# Substitutions in a nanobody against a GGDEF domain-containing protein

The target is a GGDEF domain-containing protein from an Actinomycetota bacterium.

Target sequence: MATQEELSTDEARIAELKGQIDELRLENGTLRLQLDVLSSTDIVTGLPNTNGILQTLDSVVARHNRAGEAFGVMLVRVPAIATIGEHHGRAGVNDALRHAGALIAAGLRRLDMVGRLDDSAFLAVLPMLDEAGCDTVVTRLSKLLASVPMTFERDRLEMKPQITIALSAPGVDLGSQIIVGRVLEKSDEPGDDGVQIFKLSA

Starting nanobody, numbered sequentially rather than by an antibody scheme: QVQLVESGGGLVQPGGRLRLSCAASGFTSPIVVMQWYRQSPGTERELVAAIIVELGRTDYGDSVKGRFTISRDNAKTTVYLEMNSLKPEDTATYYCSAFSNGKLYWGRGTQVTVSS

All structures here are computed, so every effect on binding is a prediction, not a measurement.

1. The first candidate carries Pro30Thr, and the binder ends up with weaker predicted binding. In CDR1, the proline ring rests against Gly29 and Leu33 on a target helix, whereas threonine makes no lasting contact. A compact, nonpolar ring probably suits this surface better than a hydroxyl-bearing side chain. The binder's Val32 settles against target Asp118, apparently without making up the loss. The starting sequence remains the working design.

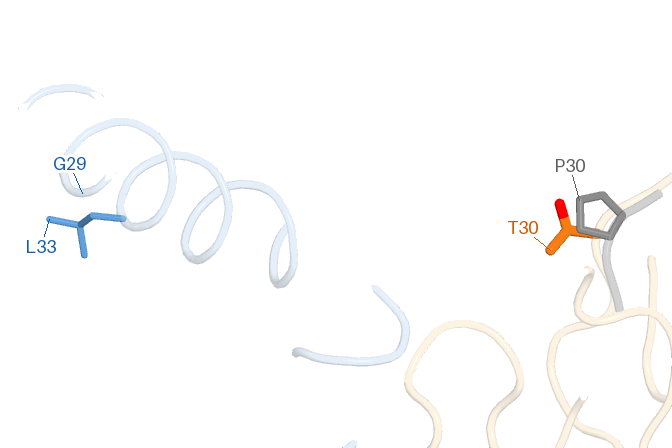
Pro30Thr beside target Gly29 and Leu33, with the old side chain in gray, the new one in orange and target residues in blue. Throughout, dashed lines are the polar contacts of just the one model drawn; only those that persist from model to model count as bonds in the text.

2. Glu54Lys and Arg57Trp, both in CDR2, together seem to diminish predicted affinity sharply. In the working design, Glu54 lies against target Leu33, while Arg57 forms a salt bridge with target Asp58, hydrogen-bonds to Gln177 and leans on Leu54 and Gln177. The candidate reverses one charge and removes another, and it cannot be placed reliably on the target. Either substitution could be responsible, and neither is kept.

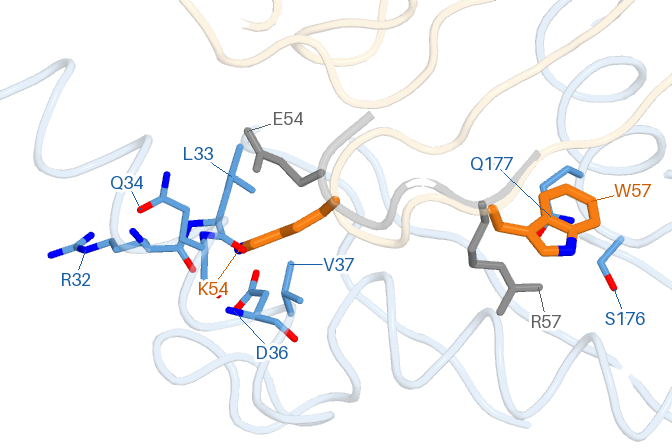
Glu54Lys and Arg57Trp laid onto the earlier pose, near target Leu33, Gln34, Val37 and Gln177.

3. Relative to the working design, Arg57Thr alone is predicted to bind far worse. No dependable binding arrangement emerges. Threonine is short and uncharged, so it can neither pair with target Asp58 as arginine does nor offer the same long stem to target Leu54 and Gln177. These losses are the likely cause, and Arg57 stays.

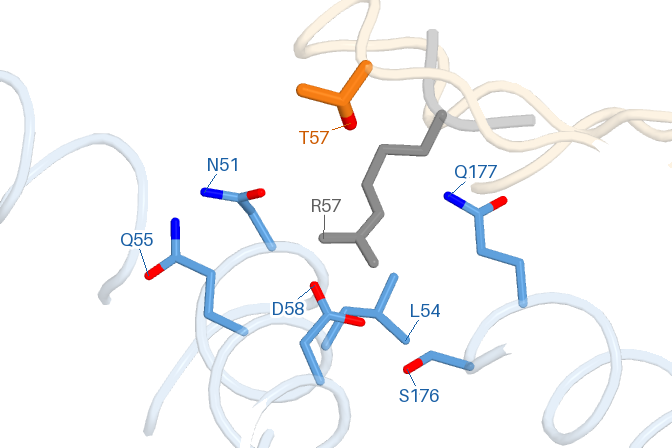
Arg57Thr with target Leu54, Asp58 and Gln177.

4. The pair Thr58Gln and Gly102Glu is predicted to be strongly affinity-reducing. The binder's Thr58, in CDR2, only grazes target Gln177, but Gly102 in CDR3 hydrogen-bonds through its backbone to target Arg77, Asp118 and Ser120. Glycine permits a close approach, and glutamate would bring both bulk and negative charge near Asp118. That makes Gly102Glu the likelier culprit, though the two are not separated and the modeled complex is too uncertain to check. Both are dropped.

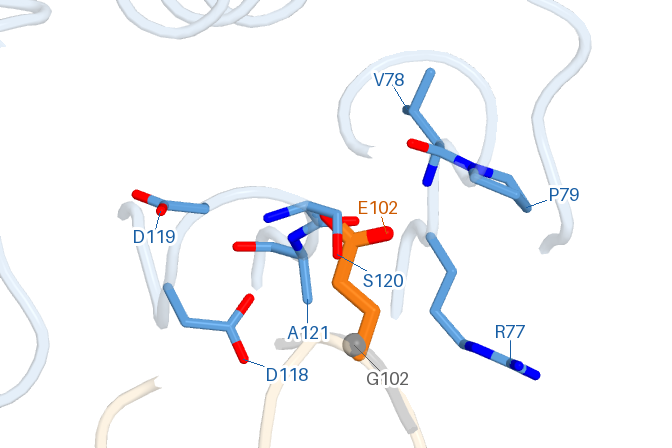
Gly102Glu laid onto the earlier pose, among target Arg77, Asp118, Asp119 and Ser120.

5. Judged against the working design, Thr28Trp with Asp59Tyr confers greatly diminished predicted binding. Thr28 in CDR1 merely brushes target Leu26, while Asp59 in CDR2 fits against target Gly175, Gln177 and Ile178, where a loop enters a helix. Both small polar residues become large aromatics, and the binder finds no convincing position. Crowding at either site is plausible, and the pair is discarded.

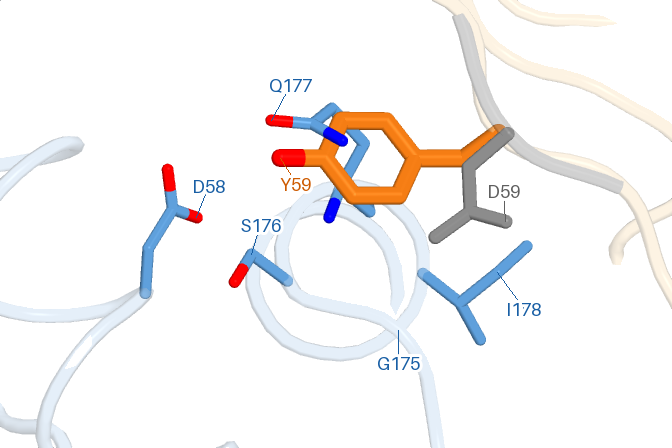
Asp59Tyr laid onto the earlier pose, beside target Gly175, Ser176, Gln177 and Ile178.

6. Against the target, the form with Gln35His and Thr58Leu is predicted to perform far worse than the working design. Gln35, at the end of CDR1, only skims target Gly181 and Leu184, and Thr58 is just as marginal at target Gln177. Such light contacts do not explain why the complex becomes uncertain. The substitutions might disturb the nanobody's own shape, and neither is carried forward.

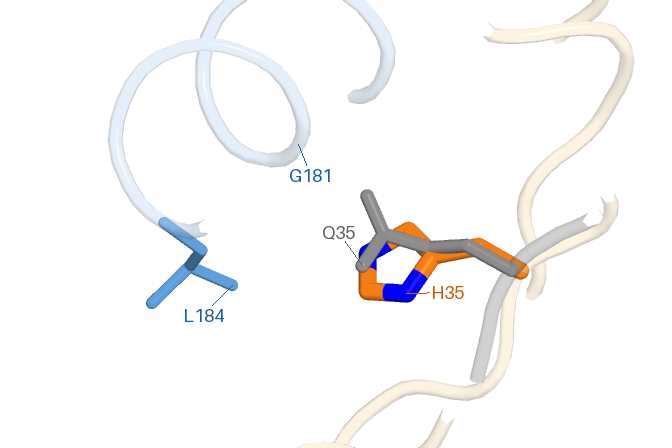
Gln35His with target Gly181 and Leu184.

7. As for Arg57Leu, the binder ends up with much weaker predicted binding. Leucine could in principle replace some of arginine's nonpolar contact with target Leu54, but it offers no charge to target Asp58 and no side-chain hydrogen bond to Gln177. The lack of a credible complex suggests that hydrophobic contact alone is insufficient here. The working design is unchanged.

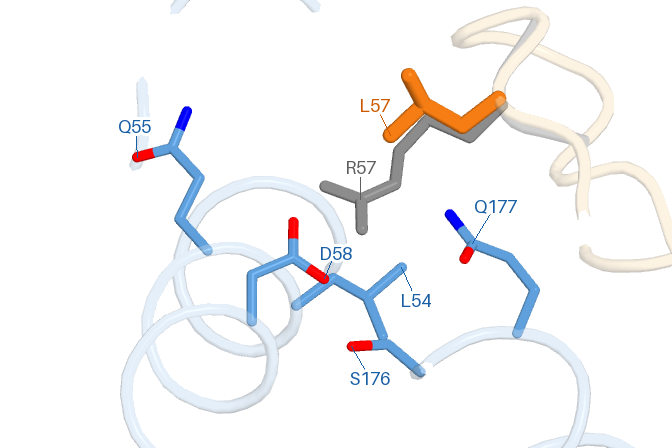
Arg57Leu with target Leu54, Asp58 and Gln177.

8. Leu55Phe combined with Arg57Asn seems to cut predicted affinity severely. Leu55 in CDR2 nestles among target Val37, Thr50 and Asn51, where a rigid phenyl ring may be hard to accommodate. Asparagine at position 57 can donate hydrogen bonds but lacks arginine's reach and charge. The binder's placement is unresolved, and since losing Arg57 could account for that, little is learned about phenylalanine. The candidate is set aside.

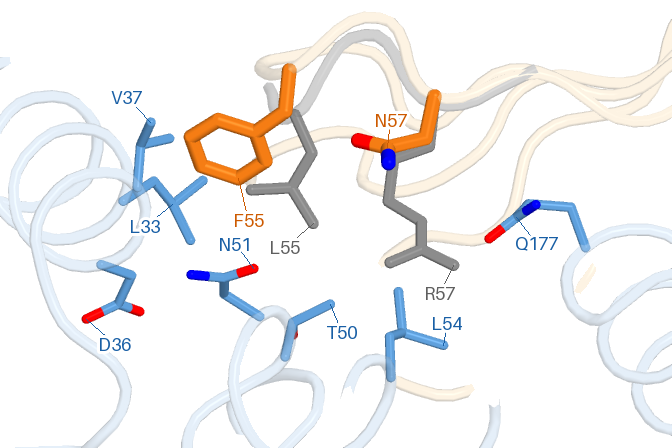
Leu55Phe and Arg57Asn laid onto the earlier pose, near target Val37, Thr50, Asn51, Leu54 and Gln177.

9. Compared with the working design, Arg57Tyr is expected to bind far more weakly. Tyrosine offers length, a broad surface and a hydroxyl group, yet no trustworthy complex forms. Like threonine and leucine, it cannot make the salt bridge to target Asp58. That shared deficit points to positive charge on a long, flexible side chain as the requirement, and arginine is retained.

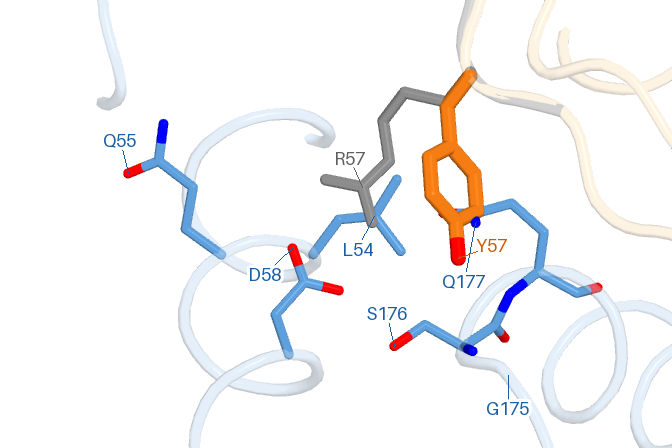
Arg57Tyr laid onto the earlier pose, with target Leu54, Asp58 and Gln177.

10. Asp59Ala is classed as strongly affinity-reducing in the predictions. The binder adopts a different pose, in which Ala59 has left target Gly175, Gln177 and Ile178 and makes only glancing contact with target Leu103, Leu144, Ser147 and Val148. The move suggests that aspartate helps hold the original arrangement. A carboxylate often suits the start of a helix, where backbone NH groups are exposed, and a methyl group cannot fill that role. Asp59 stays.

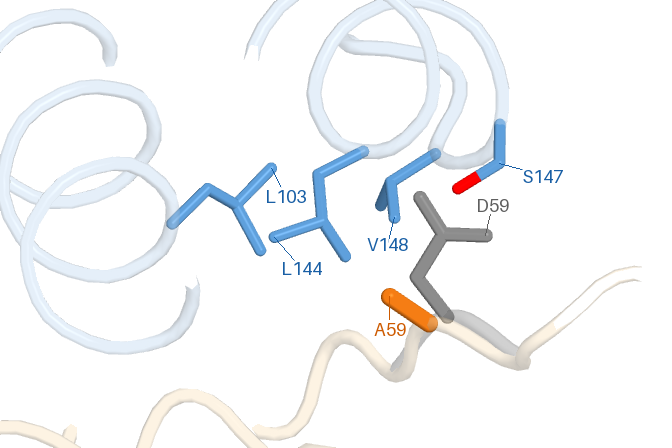
Asp59Ala with the old binder laid onto the new pose, near target Leu103, Leu144, Ser147 and Val148.

11. Set against the working design, Arg57Leu with Asp59Asn confers much poorer predicted binding. Asparagine keeps roughly the shape that aspartate presents to target Gly175, Gln177 and Ile178, but without the charge. The complex is again poorly defined, as it is with Arg57Leu alone. Asparagine therefore provides no evident rescue, although its own cost remains unknown. Neither substitution is adopted.

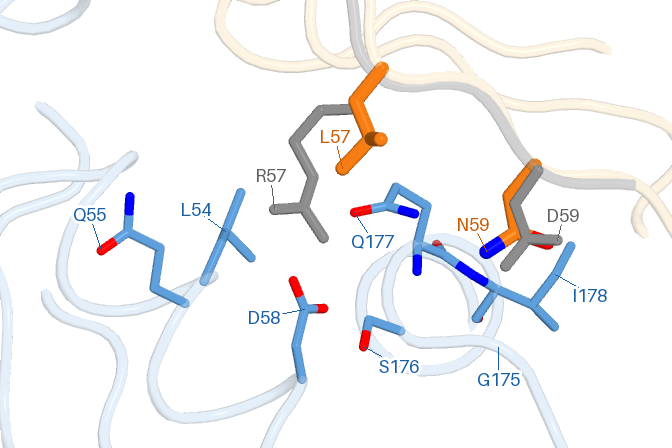
Arg57Leu and Asp59Asn laid onto the earlier pose, with target Asp58, Gly175, Gln177 and Ile178.

12. The Leu55Ile form is predicted to perform far worse against the target than the working design. Isoleucine matches leucine in size and hydrophobicity but branches closer to the backbone, and with it the binder has no well-defined position. The site formed by target Val37, Thr50 and Asn51 may demand leucine's particular shape, or the branching may strain CDR2. Leu55 is kept.

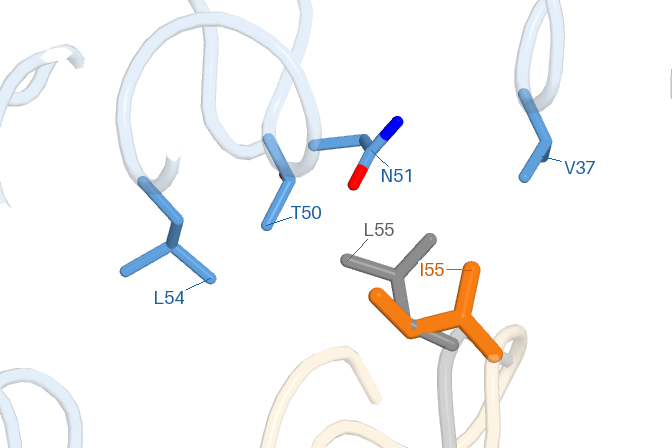
Leu55Ile with target Val37, Thr50, Asn51 and Leu54.

13. With Leu55Ile and Ser100Arg together, the binder ends up far weaker in predicted binding. Ser100 in CDR3 lies just within reach of target Asp118, so an arginine there could conceivably form a salt bridge. No reliable complex appears to support that idea. Leu55Ile is damaging enough alone to mask whatever arginine does, and the working design stands.

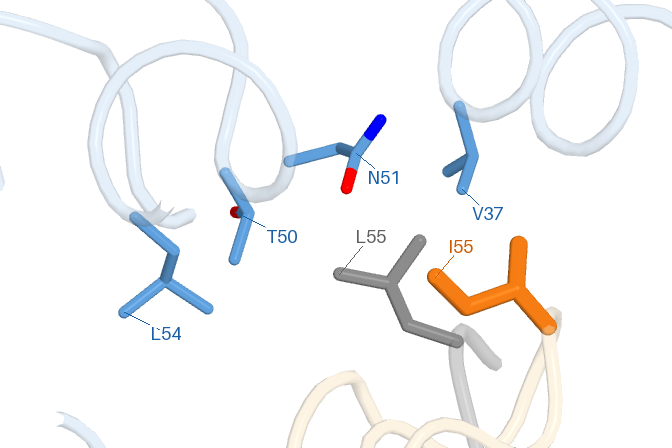
Leu55Ile, from the candidate that also carries Ser100Arg, with target Val37, Thr50, Asn51 and Leu54.

14. Val32Asn seems to lower predicted affinity drastically. Val32 in CDR1 makes only faint contact with target Leu117 and Asp118, yet asparagine leaves the binder without a settled placement. A polar amide next to Leu117 may have to shed water without finding a hydrogen-bond partner, which would make even this lightly engaged position sensitive. The substitution is not kept.

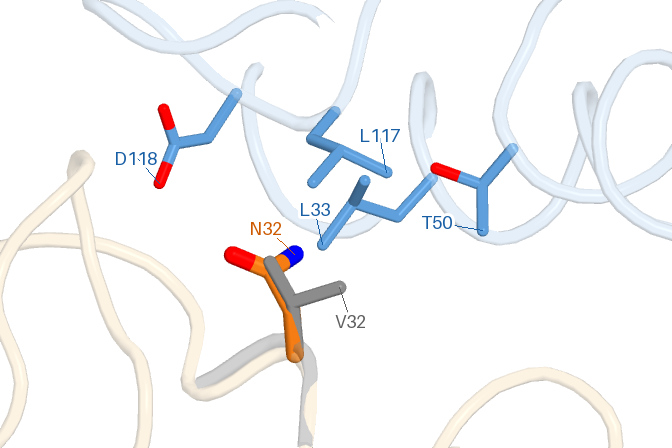
Val32Asn laid onto the earlier pose, with target Leu33, Thr50, Leu117 and Asp118.

15. Relative to the working design, Val32Leu is predicted to bind better. Where valine only approaches the target, the longer leucine sits against both Leu33 on a target helix and Leu117 on a target strand. The binder's Glu54 also gains a hydrogen bond and close contact with target Gln34. Together with the asparagine result, this suggests a hydrophobic patch that valine underfills. The candidate becomes the working design.

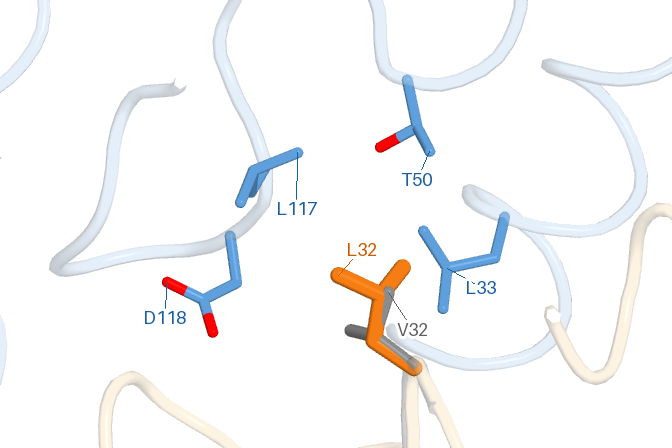
Val32Leu with target Leu33, Thr50, Leu117 and Asp118.

16. The pair Ala50Val and Phe99Tyr is predicted to be affinity-enhancing. In CDR2, valine keeps alanine's contact with target Gln177 and extends to the nonpolar Ile178. In CDR3, tyrosine preserves the ring contact with target Leu184 and trades Ala121 for Asp118, to which it also hydrogen-bonds. Nearby, the binder's Asn101 gains a hydrogen bond to the backbone of target Asp119, and its Leu104 reaches target Glu185. Either substitution or both could supply the benefit, and both join Val32Leu in the working design.

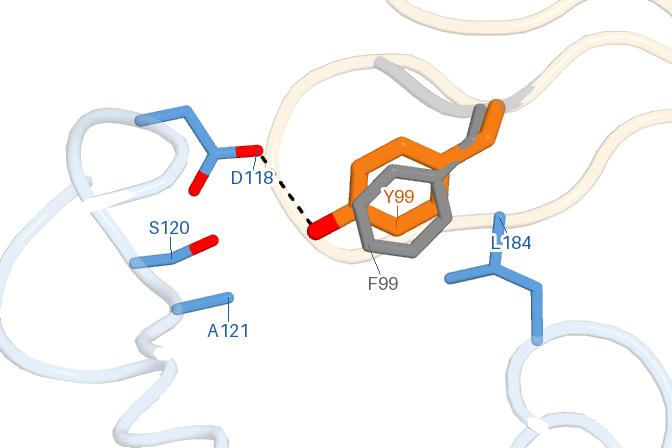
Phe99Tyr with target Asp118, Ser120, Ala121 and Leu184.

17. Judged against this working design, Phe27Tyr confers essentially no change in predicted binding. The CDR1 ring goes from brushing target Leu26 to resting against it, but the added hydroxyl makes no hydrogen bond to the target. Meanwhile, the binder's Leu104 loses contact with target Glu185. These small shifts may offset each other, and Phe27 remains.

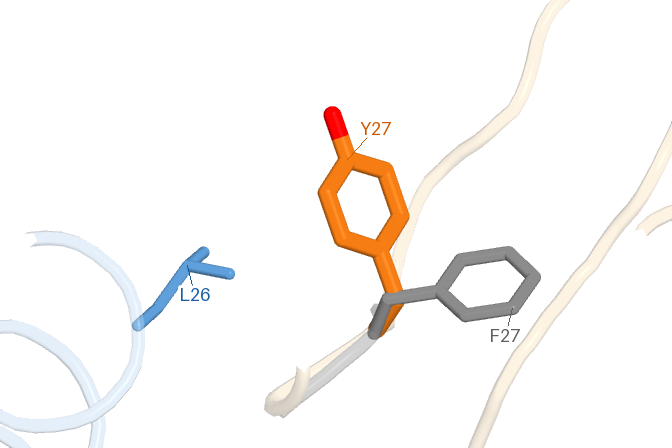
Phe27Tyr beside target Leu26.

The best design overall is candidate 16, which carries Val32Leu, Ala50Val and Phe99Tyr. It is predicted to bind far better than the starting nanobody, and its interface is modeled with confidence.

Final sequence: QVQLVESGGGLVQPGGRLRLSCAASGFTSPILVMQWYRQSPGTERELVAVIIVELGRTDYGDSVKGRFTISRDNAKTTVYLEMNSLKPEDTATYYCSAYSNGKLYWGRGTQVTVSS

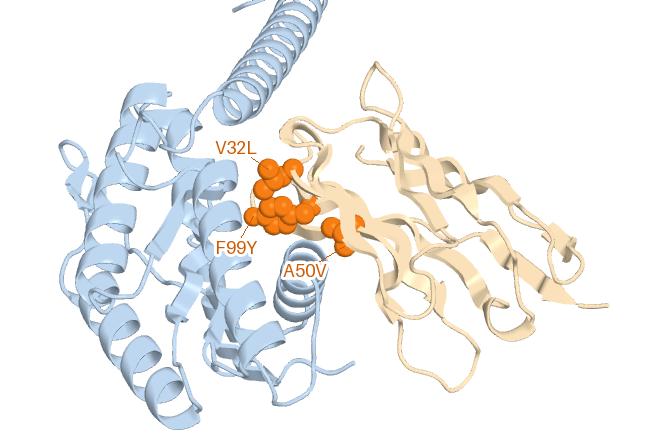
The whole final complex, with the target in pale blue, the binder in pale orange and the side chains that differ from the start as orange spheres.

The predictions favor a binder that preserves its CDR2 anchors. Position 57 calls for arginine, which pairs with target Asp58 and hydrogen-bonds to Gln177. Position 55 prefers leucine against target Val37, Thr50 and Asn51. Position 59 suits aspartate, which in the final model hydrogen-bonds to the backbone of target Ser176 and Gln177. In CDR1, the models favor proline at 30 and leucine at 32, covering the nonpolar surface around target Leu33 and Leu117.

As a pair, valine at 50 and tyrosine at 99 are also favored, the first meeting target Ile178 and the second donating a hydrogen bond to target Asp118. The binder's Asn101 and Gly102 add backbone hydrogen bonds around that same aspartate. Framework residues contribute too, though they are not varied here: Tyr37 hydrogen-bonds to the backbone of target Gly181, Arg45 pairs with target Glu185, and Leu47 lies against target Ile178.

The predictions argue against uncharged replacements for Arg57, alanine at 59, isoleucine at 55, threonine at 30 and asparagine at 32. Bulk at 102 is suspect, though untested alone. What they favor is modest growth into neighboring nonpolar surface and a well-placed hydrogen-bond donor, with the existing anchors left in place.